# Designing an antibody Fv against a DUF433 protein

The target is a DUF433 domain-containing protein from a Candidatus Woesearchaeota archaeon, or possibly one domain of it.

Target sequence: MQQKIKQFKRITINPRIMVGKPVIKGTRIPVYVVLNMLGEGCDYNEIMKTYPDIKKEDILESLKFAAQFTNFEEIAV

The binder is an antibody Fv, with heavy and light chains each numbered sequentially.

Starting design: VH: EVQLQQSGPELVKPGASVKMSCKASGYTFTDSFMHWVKQKPGQGLEWIGYIDALTGNTKYNEKFKGKATLTSDKSSSTAYMELSSLASEDSAVYYCAREDDDYNHFYWGQGTLVTVSA VL: NIMMTQSPSSLAVSAGEKVTMSCKSSQSLVLRFFGIYFLAWYQQKPGQSPKLLIYWGDDRDSGVPDRFTGSGSGTDFTLTISSVQAEDLAVYYCHQNLTDVTFGGGTKLEIK

Computed backbone of the complex, before any changes:
């Protein structure tokens, strides 16, 4: 349940930040923005150049977060 | 360690204003929201509003619009609340509370007692 | 605004007894898709600031004794103290932080 979300130390979910969309901690940049850039073919260096406060570990954790979200067995509404 | 040190007690007359402070340490001040909460003696907790320490943006409980003004100073990691046009119903303990980024719960200051008397 | 209703407003029990108290919200406190309930429980002992007991509906804060258990979902939440101790004399508040913050009216726990 909520314990699965707690695994993601680099991602925060705050209703007052980006209307509650997951963001990379300390940056307020939405996880979906990073994922969309990857889906459009950007590599890690291009993402970090665009968003200098994002580290490679943040990008990797964004991918793990999305994978956990698509695994509905452990995520409740 | 996260610490919120609030300014000392205030004894004020009706119609005056008071400005209290909440100095934060042990975390990155601009990463968090600072909330303010009123508690009259023997009564419950009443949310006043917040300030976003990063942007300076505020939001107020409608009941406190015109009564409370929230500001902050990034360079000193200090949040402020000014209460205007004080009346006896404003006598209370006022808490600042830092909203935790990870789990959205509050870390509370020790409170500032405001006493309004003629 | 989301209204928070606590019950009972007060209760008195003997040490060692089990107590439960209720907190009901006027709207679901879940953030959709993530299963996070933006509900917390605070303990306020006489003369002290509130202290966090439970966050996200059922997660104990560090150092909070096992006898404190949060449960519930959606709009209905419960704080349970499995075996009340003398030091548990306090007012207990629930708090939602999904929208503009609101607190319940409190449940005062007295030890006989």
């Amino acid at each position: 349940m909520q314990q699965k979300i707690k695994q993601f130390k680099r991602i925060t979910i705050n209703p007052r930040i980006m209307v509650g969309k997951p963001v990379i901690k300390g940056t307020r940049i939405p996880v979906y923005v990073v994922l969309n850039m990857l889906g459009e073919g950007c590599d890690y260096n291009e993402i970090m150049k665009t968003y200098p406060d994002i580290k490679k570990e943040d990008i990797l954790e964004s991918l793990k977060f999305a994978a956990q979200f698509t695994n509905f067995e452990e995520i409740a509404v | 360690e996260v610490q919120l040190q609030q300014s000392g007690p205030e004894l004020v007359k009706p119609g005056a204003s008071v400005k209290m402070s909440c100095k934060a340490s042990g975390y990155t001040f601009t990463d968090s929201f600072m909330h303010w909460v009123k508690q009259k003696p023997g009564q419950g907790l009443e949310w006043i509003g917040y300030i976003d320490a990063l942007t300076g943006n505020t939001k107020y409980n409608e009941k406190f619009k015109g009564k409370a003004t929230l500001t902050s100073d990034k360079s000193s990691s200090t949040a402020y609340m000014e209460l205007s046009s004080l009346a006896s119903e404003d006598s209370a303990v006022y808490y600042c509370a830092r909203e935790d980024d990870d789990y959205n719960h509050f870390y509370w200051g020790q409170g500032t007692l405001v006493t309004v008397s003629a | 605004n989301i209204m928070m209703t606590q019950s009972p407003s007060s209760l008195a029990v003997s040490a060692g007894e089990k107590v439960t108290m209720s907190c009901k919200s006027s709207q679901s406190l879940v953030l959709r898709f993530f299963g996070i309930y933006f509900l917390a429980w605070y303990q306020q002992k006489p003369g002290q600031s509130p202290k966090l007991l439970i966050y996200w509906g059922d997660d104990r804060d560090s150092g909070v004794p096992d006898r404190f258990t949060g449960s519930g979902s959606g709009t209905d939440f419960t704080l349970t103290i499995s075996s009340v101790q003398a030091e548990d004399l306090a007012v207990y508040y629930c708090h939602q932080n999904l929208t503009d913050v609101t607190f319940g009216g409190g449940t005062k726990l007295e030890i006989k």

The site lies mostly on target loops, including T12 to I17, V19 to P22, and K25, G26 and R28, with helical I5, K6, F65 and F69 also contributing. Every structure and outcome here is computed, and no affinity has been measured. Each variant is compared with its parent, the best design so far.

1. Heavy T55 grazes target R28, while heavy E99 hydrogen-bonds to target N14 and forms a salt bridge with R16. What follows from T55Y together with E99L? Predicted affinity decreases sharply. The model cannot place this variant reliably, so its contacts are unknown. Losing the acid beside R16 is a plausible cause, but the two replacements cannot be separated.

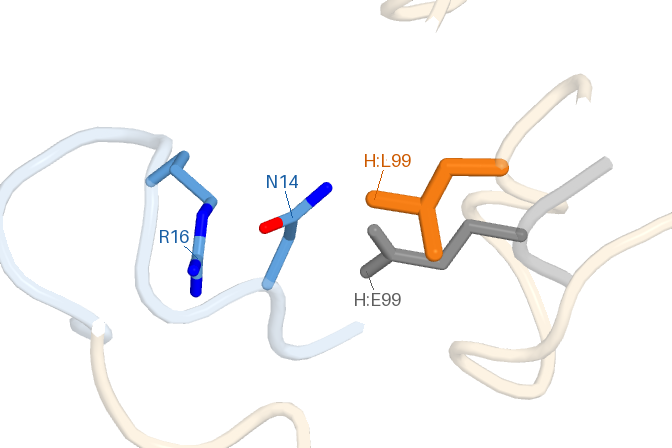
Heavy E99L beside target N14 and R16, with the old side chain gray, the new one orange and target residues blue. These views use one predicted model apiece and draw its polar contacts as dashes; only those that persist from model to model count as bonds in the text.

2. Heavy F33 rests against target R16 and I17. How does F33L fare? Predicted affinity is lower. Leucine still meets R16 but no longer reaches I17, suggesting that the phenyl ring has a better shape for spanning both.

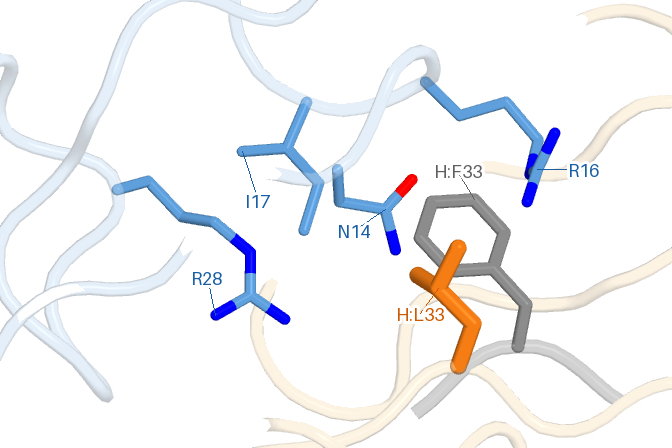
Heavy F33L with target N14, R16, I17 and R28.

3. Heavy D52 forms a salt bridge with target R28. What does D52Y do? It is predicted to be severely damaging. Tyrosine only brushes R28, and neighboring heavy L54 loses its packing there too. A bulky, neutral ring probably cannot hold the arginine as a small acid does.

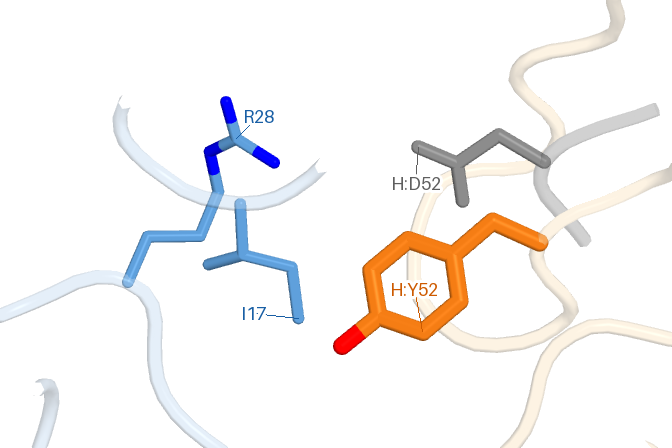
Heavy D52Y with target I17 and R28.

4. Light Y37 makes a backbone hydrogen bond to target Q2, and light T99 lies at the edge of target R16. What happens with Y37R plus T99W? Predicted affinity hardly changes, and the parent is retained. Arginine keeps the backbone bond and adds side-chain bonding to Q2, while tryptophan lies against target P15 and V19. The added contacts bring no evident net benefit.

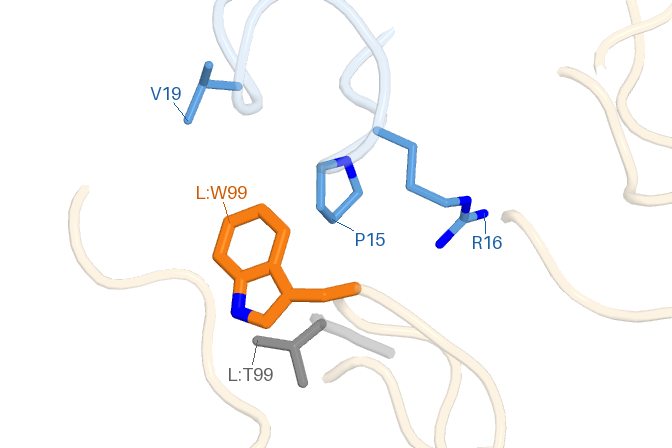
Light T99W with target P15, R16 and V19.

5. Heavy Y50 packs against target R16. What is the effect of Y50S? Predicted affinity decreases. Serine makes no lasting contact with the target, and light Y55 loses its hydrogen bond to target K6. The ring likely provides a broad surface for the arginine that serine cannot supply.

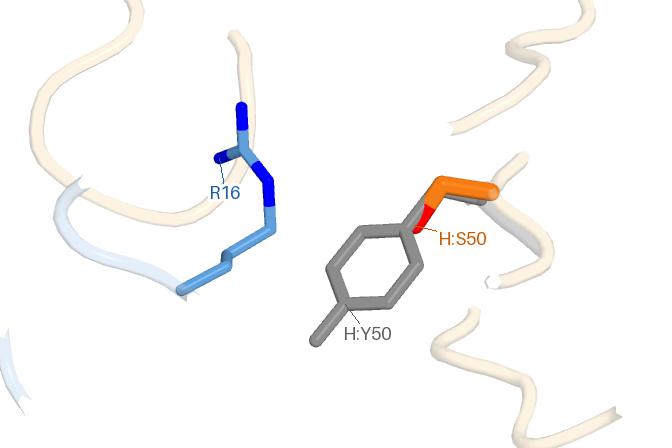
Heavy Y50S with target R16.

6. Light N97 hydrogen-bonds to target R16. How does the longer amide of N97Q compare? It is predicted to be tolerated, without displacing the parent. A backbone hydrogen bond now links this position to R16, although light L98 loses contact with target P15. Either amide seems to fit.

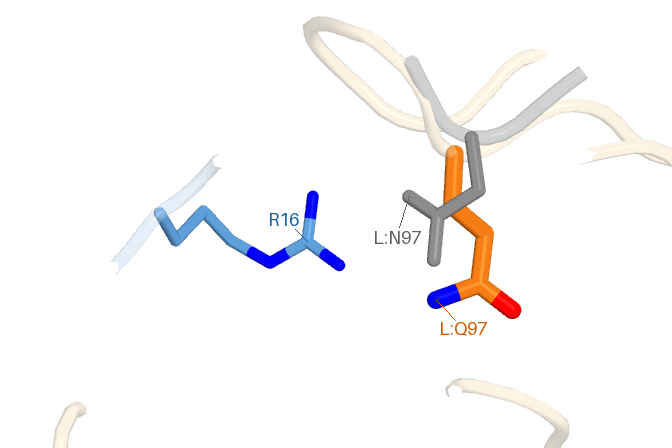
Light N97Q with target R16.

7. Heavy F33 contacts target R16 and I17, and heavy Y50 also contacts R16. What comes of combining F33W and Y50F? Predicted affinity is lower. Tryptophan additionally reaches target N14 and R28, and phenylalanine stays on R16, but heavy L54 loses R28 and light I36 loses target I13. The larger ring may shift the fit, though the missing hydroxyl could also matter.

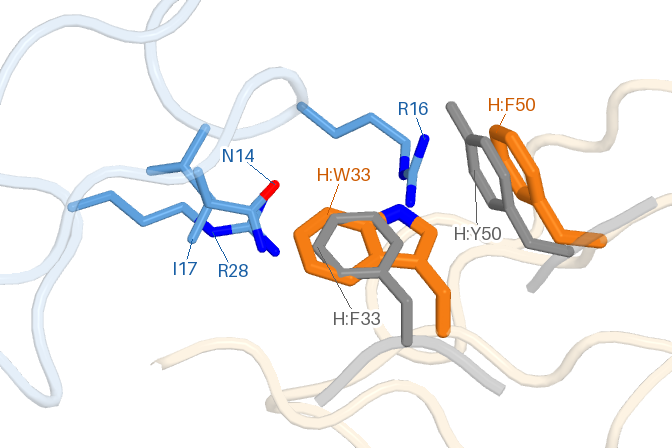
Heavy F33W and Y50F with target N14, R16, I17 and R28.

8. Light D58 hydrogen-bonds to target Q2. What does D58Q change? Predicted affinity stays about level, so the parent remains. Glutamine merely skims Q2, while light Y55 gains packing against target K6. The bond to Q2 appears to contribute little.

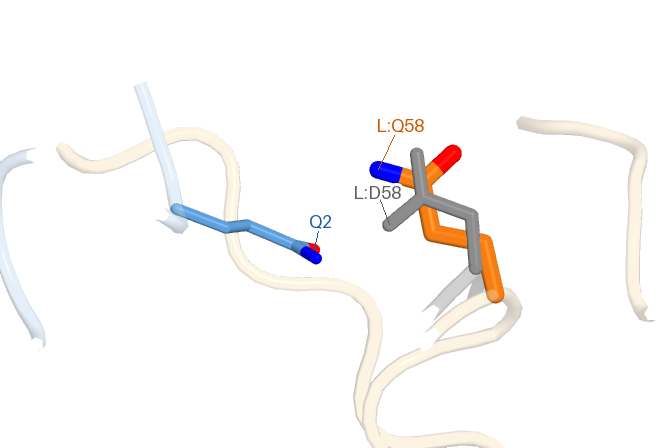
Light D58Q with target Q2.

9. Heavy D102 forms a salt bridge with target K25. How does D102E fare? The replacement is predicted to be tolerated, with no gain to carry forward. Glutamate preserves the bridge, presumably because the charge is unchanged and the flexible lysine accommodates the extra length.

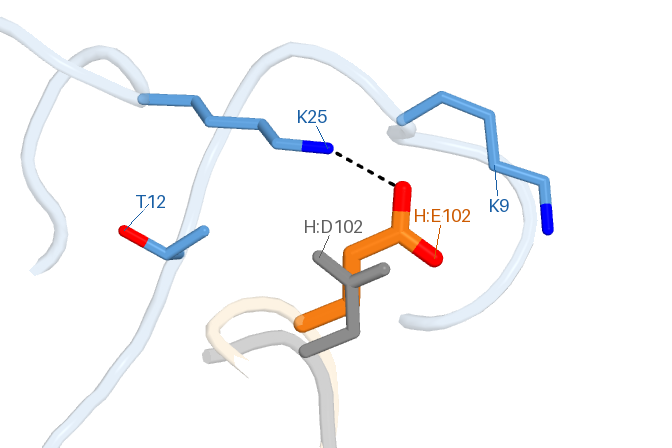
Heavy D102E with target K9, T12 and K25.

10. Heavy Y103 lies against target K6. What is the result of Y103G? Predicted affinity increases, and this variant becomes the parent. The glycine backbone hydrogen-bonds to target R16, heavy D101 takes over the K25 salt bridge from D102, and light L31 gains contact with target P15. Removing the ring probably lets the CDR-H3 loop settle differently, outweighing the contacts given up.

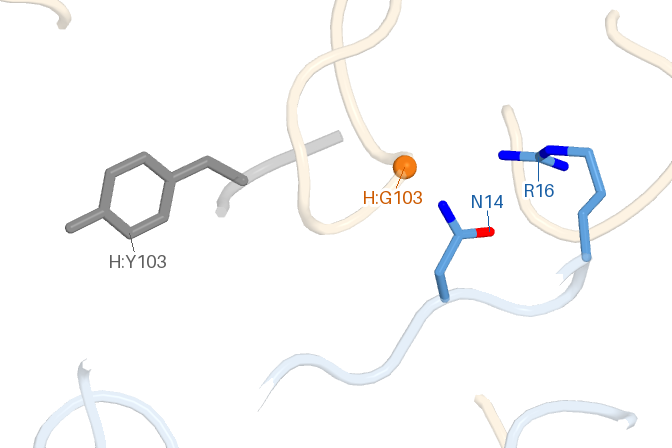
Heavy Y103G with target N14 and R16, the old binder laid onto the new pose.

11. Heavy D52 pairs with target R28, and light Y37 now only grazes target Q2. What do heavy D52G and light Y37W do together? Predicted affinity is much lower. Glycine has no stable target contact, tryptophan rests on target M1, and heavy G103 loses its bond to R16. The missing salt bridge is the likelier cause, given D52Y, but neither replacement is tested alone.

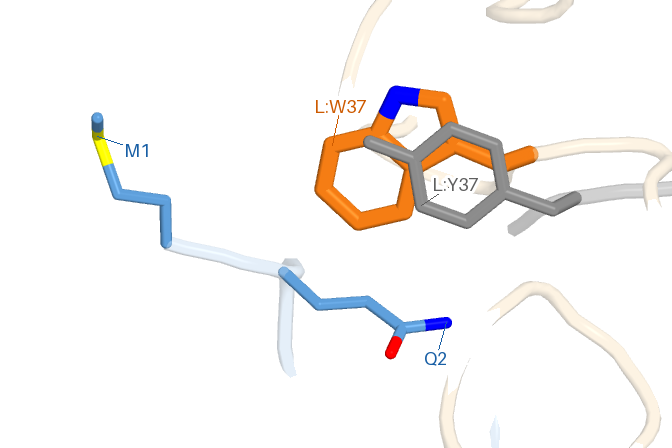
Light Y37W with target M1 and Q2.

12. Heavy S32 has no consistent contact with the target. What happens with S32Y? It is predicted to be damaging. Tyrosine scarcely reaches target R28, heavy D101 moves its packing from target K25 to T12, and heavy G103 loses its bond to R16. The added bulk may disturb CDR-H3, although the contacts do not clearly explain the decline.

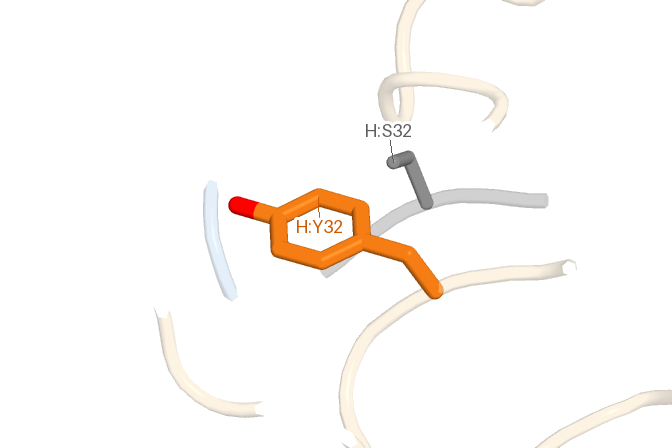
Heavy S32Y, with no target residue close enough to be drawn.

13. Heavy D31 sits at the fringe of target G26 and R28, and heavy D100 brushes target N14. How does D31K with D100N fare? The pair is predicted to be advantageous, and both replacements enter the parent. Lysine hydrogen-bonds to the G26 backbone, while asparagine remains marginal at N14. Heavy D101 leaves K25 to form a salt bridge with R28, pack against I17 and bond to N14 through its backbone, and G103 releases R16. Removing nearby acids may favor this arrangement, but neither replacement can take sole credit.

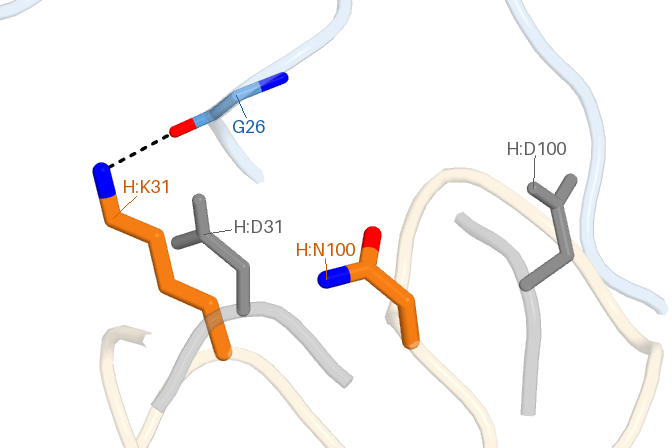
Heavy D31K and D100N with target G26.

14. Light T99 makes only glancing contact with target R16. What does T99S do? Predicted affinity is essentially unchanged, and the parent stays. Serine is just as peripheral. With tryptophan also tolerated in an earlier pair, this position seems undemanding.

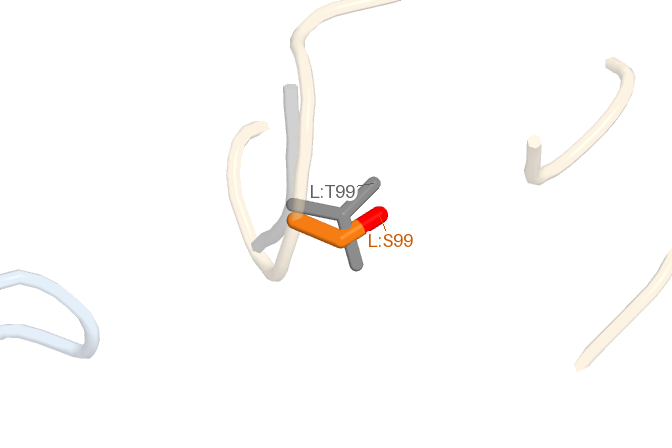
Light T99S, with no target residue close enough to be drawn.

15. Heavy L54 packs against target R28. What follows from L54Y? Predicted affinity decreases. Tyrosine still contacts R28, but heavy D101 loses its hold on target N14, I17 and R28. The larger side chain may crowd D101 away from the arginine.

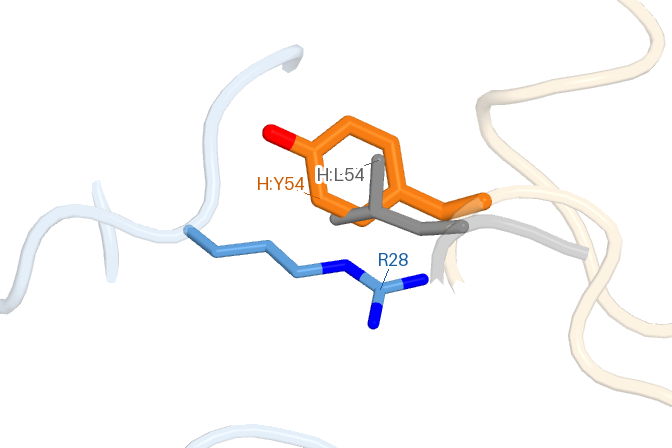
Heavy L54Y with target R28.

16. Heavy Y50 lies along target R16. What is the effect of Y50E? Predicted affinity is far lower. Glutamate packs against R16 and forms a salt bridge with it, yet heavy D101 again loses N14, I17 and R28. As with serine, the missing ring probably matters, and another acid near heavy E99 may add repulsion.

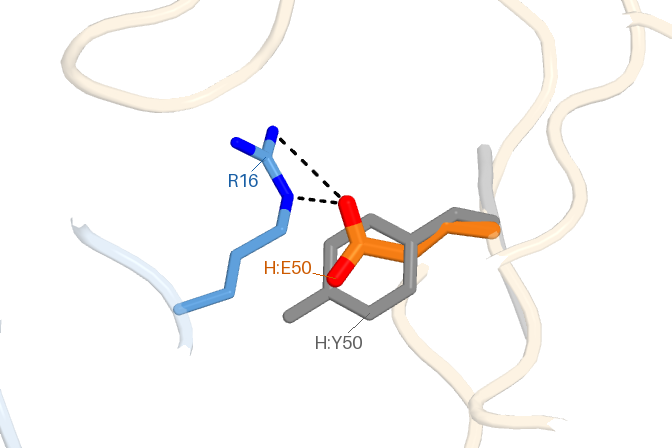
Heavy Y50E with target R16.

17. Heavy D102 now packs against target T12 and K25, bonds to T12 through its own backbone, and hydrogen-bonds to the G26 backbone. How does D102H fare? It is predicted to be strongly damaging. Histidine finds no lasting contact, and heavy D101 also loses N14, I17 and R28. Since glutamate is tolerated in an earlier parent, an acid here may help anchor the loop.

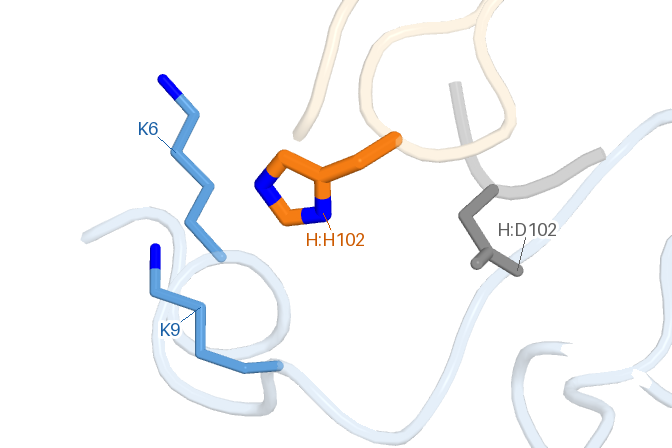
Heavy D102H with target K6 and K9, the old binder laid onto the new pose.

18. Heavy F33 now contacts target R16, I17 and R28. What does F33I do? Predicted affinity is lower. Of these, isoleucine keeps only R16, and heavy D101 loses I17 and R28. As with leucine, an aliphatic side chain seems unable to cover what the phenyl ring does.

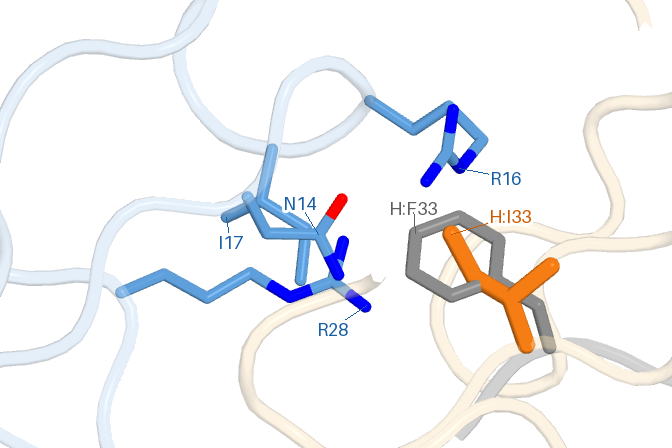
Heavy F33I with target N14, R16, I17 and R28.

The best design is variant 13, carrying heavy D31K, D100N and Y103G. Its predicted affinity is much higher than that of the starting design, and its modelled interface is moderately confident.

Final design: VH: EVQLQQSGPELVKPGASVKMSCKASGYTFTKSFMHWVKQKPGQGLEWIGYIDALTGNTKYNEKFKGKATLTSDKSSSTAYMELSSLASEDSAVYYCARENDDGNHFYWGQGTLVTVSA VL: NIMMTQSPSSLAVSAGEKVTMSCKSSQSLVLRFFGIYFLAWYQQKPGQSPKLLIYWGDDRDSGVPDRFTGSGSGTDFTLTISSVQAEDLAVYYCHQNLTDVTFGGGTKLEIK

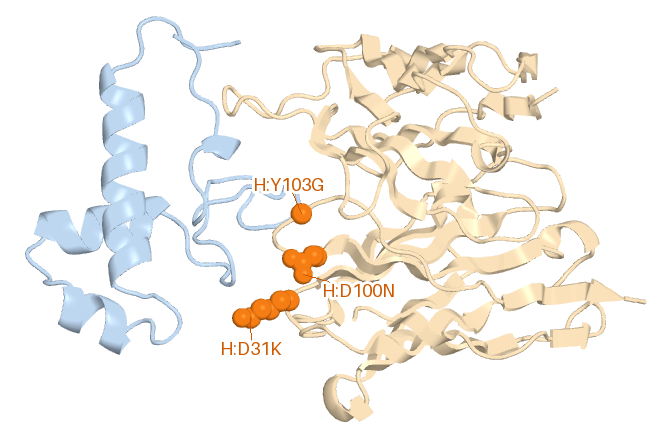
The final complex, with the target pale blue, the binder pale orange and side chains that differ from the start as orange spheres.

The predictions favor a binder that surrounds target R16 and R28 with well-placed rings and acids. R16 is met by phenylalanine at heavy 33, tyrosine at heavy 50 and glutamate at heavy 99. R28 is met by aspartates at heavy 52 and 101 and leucine at heavy 54. An acid at heavy 102 and glycine at heavy 103 suit CDR-H3, and heavy K31 and N100 are favored as a pair.

On the light chain, L31, F34, I36 and F38 cover a hydrophobic patch that includes target I5, I13, P15, P22, F65 and F69, though none is varied here. Light 37, 58, 97 and 99 show some freedom. The predictions argue against removing the acids at heavy 52 or 102, losing the rings at heavy 33 or 50, or adding bulk at heavy 32 or 54. Even a new salt bridge can accompany lower predicted affinity when neighboring contacts give way.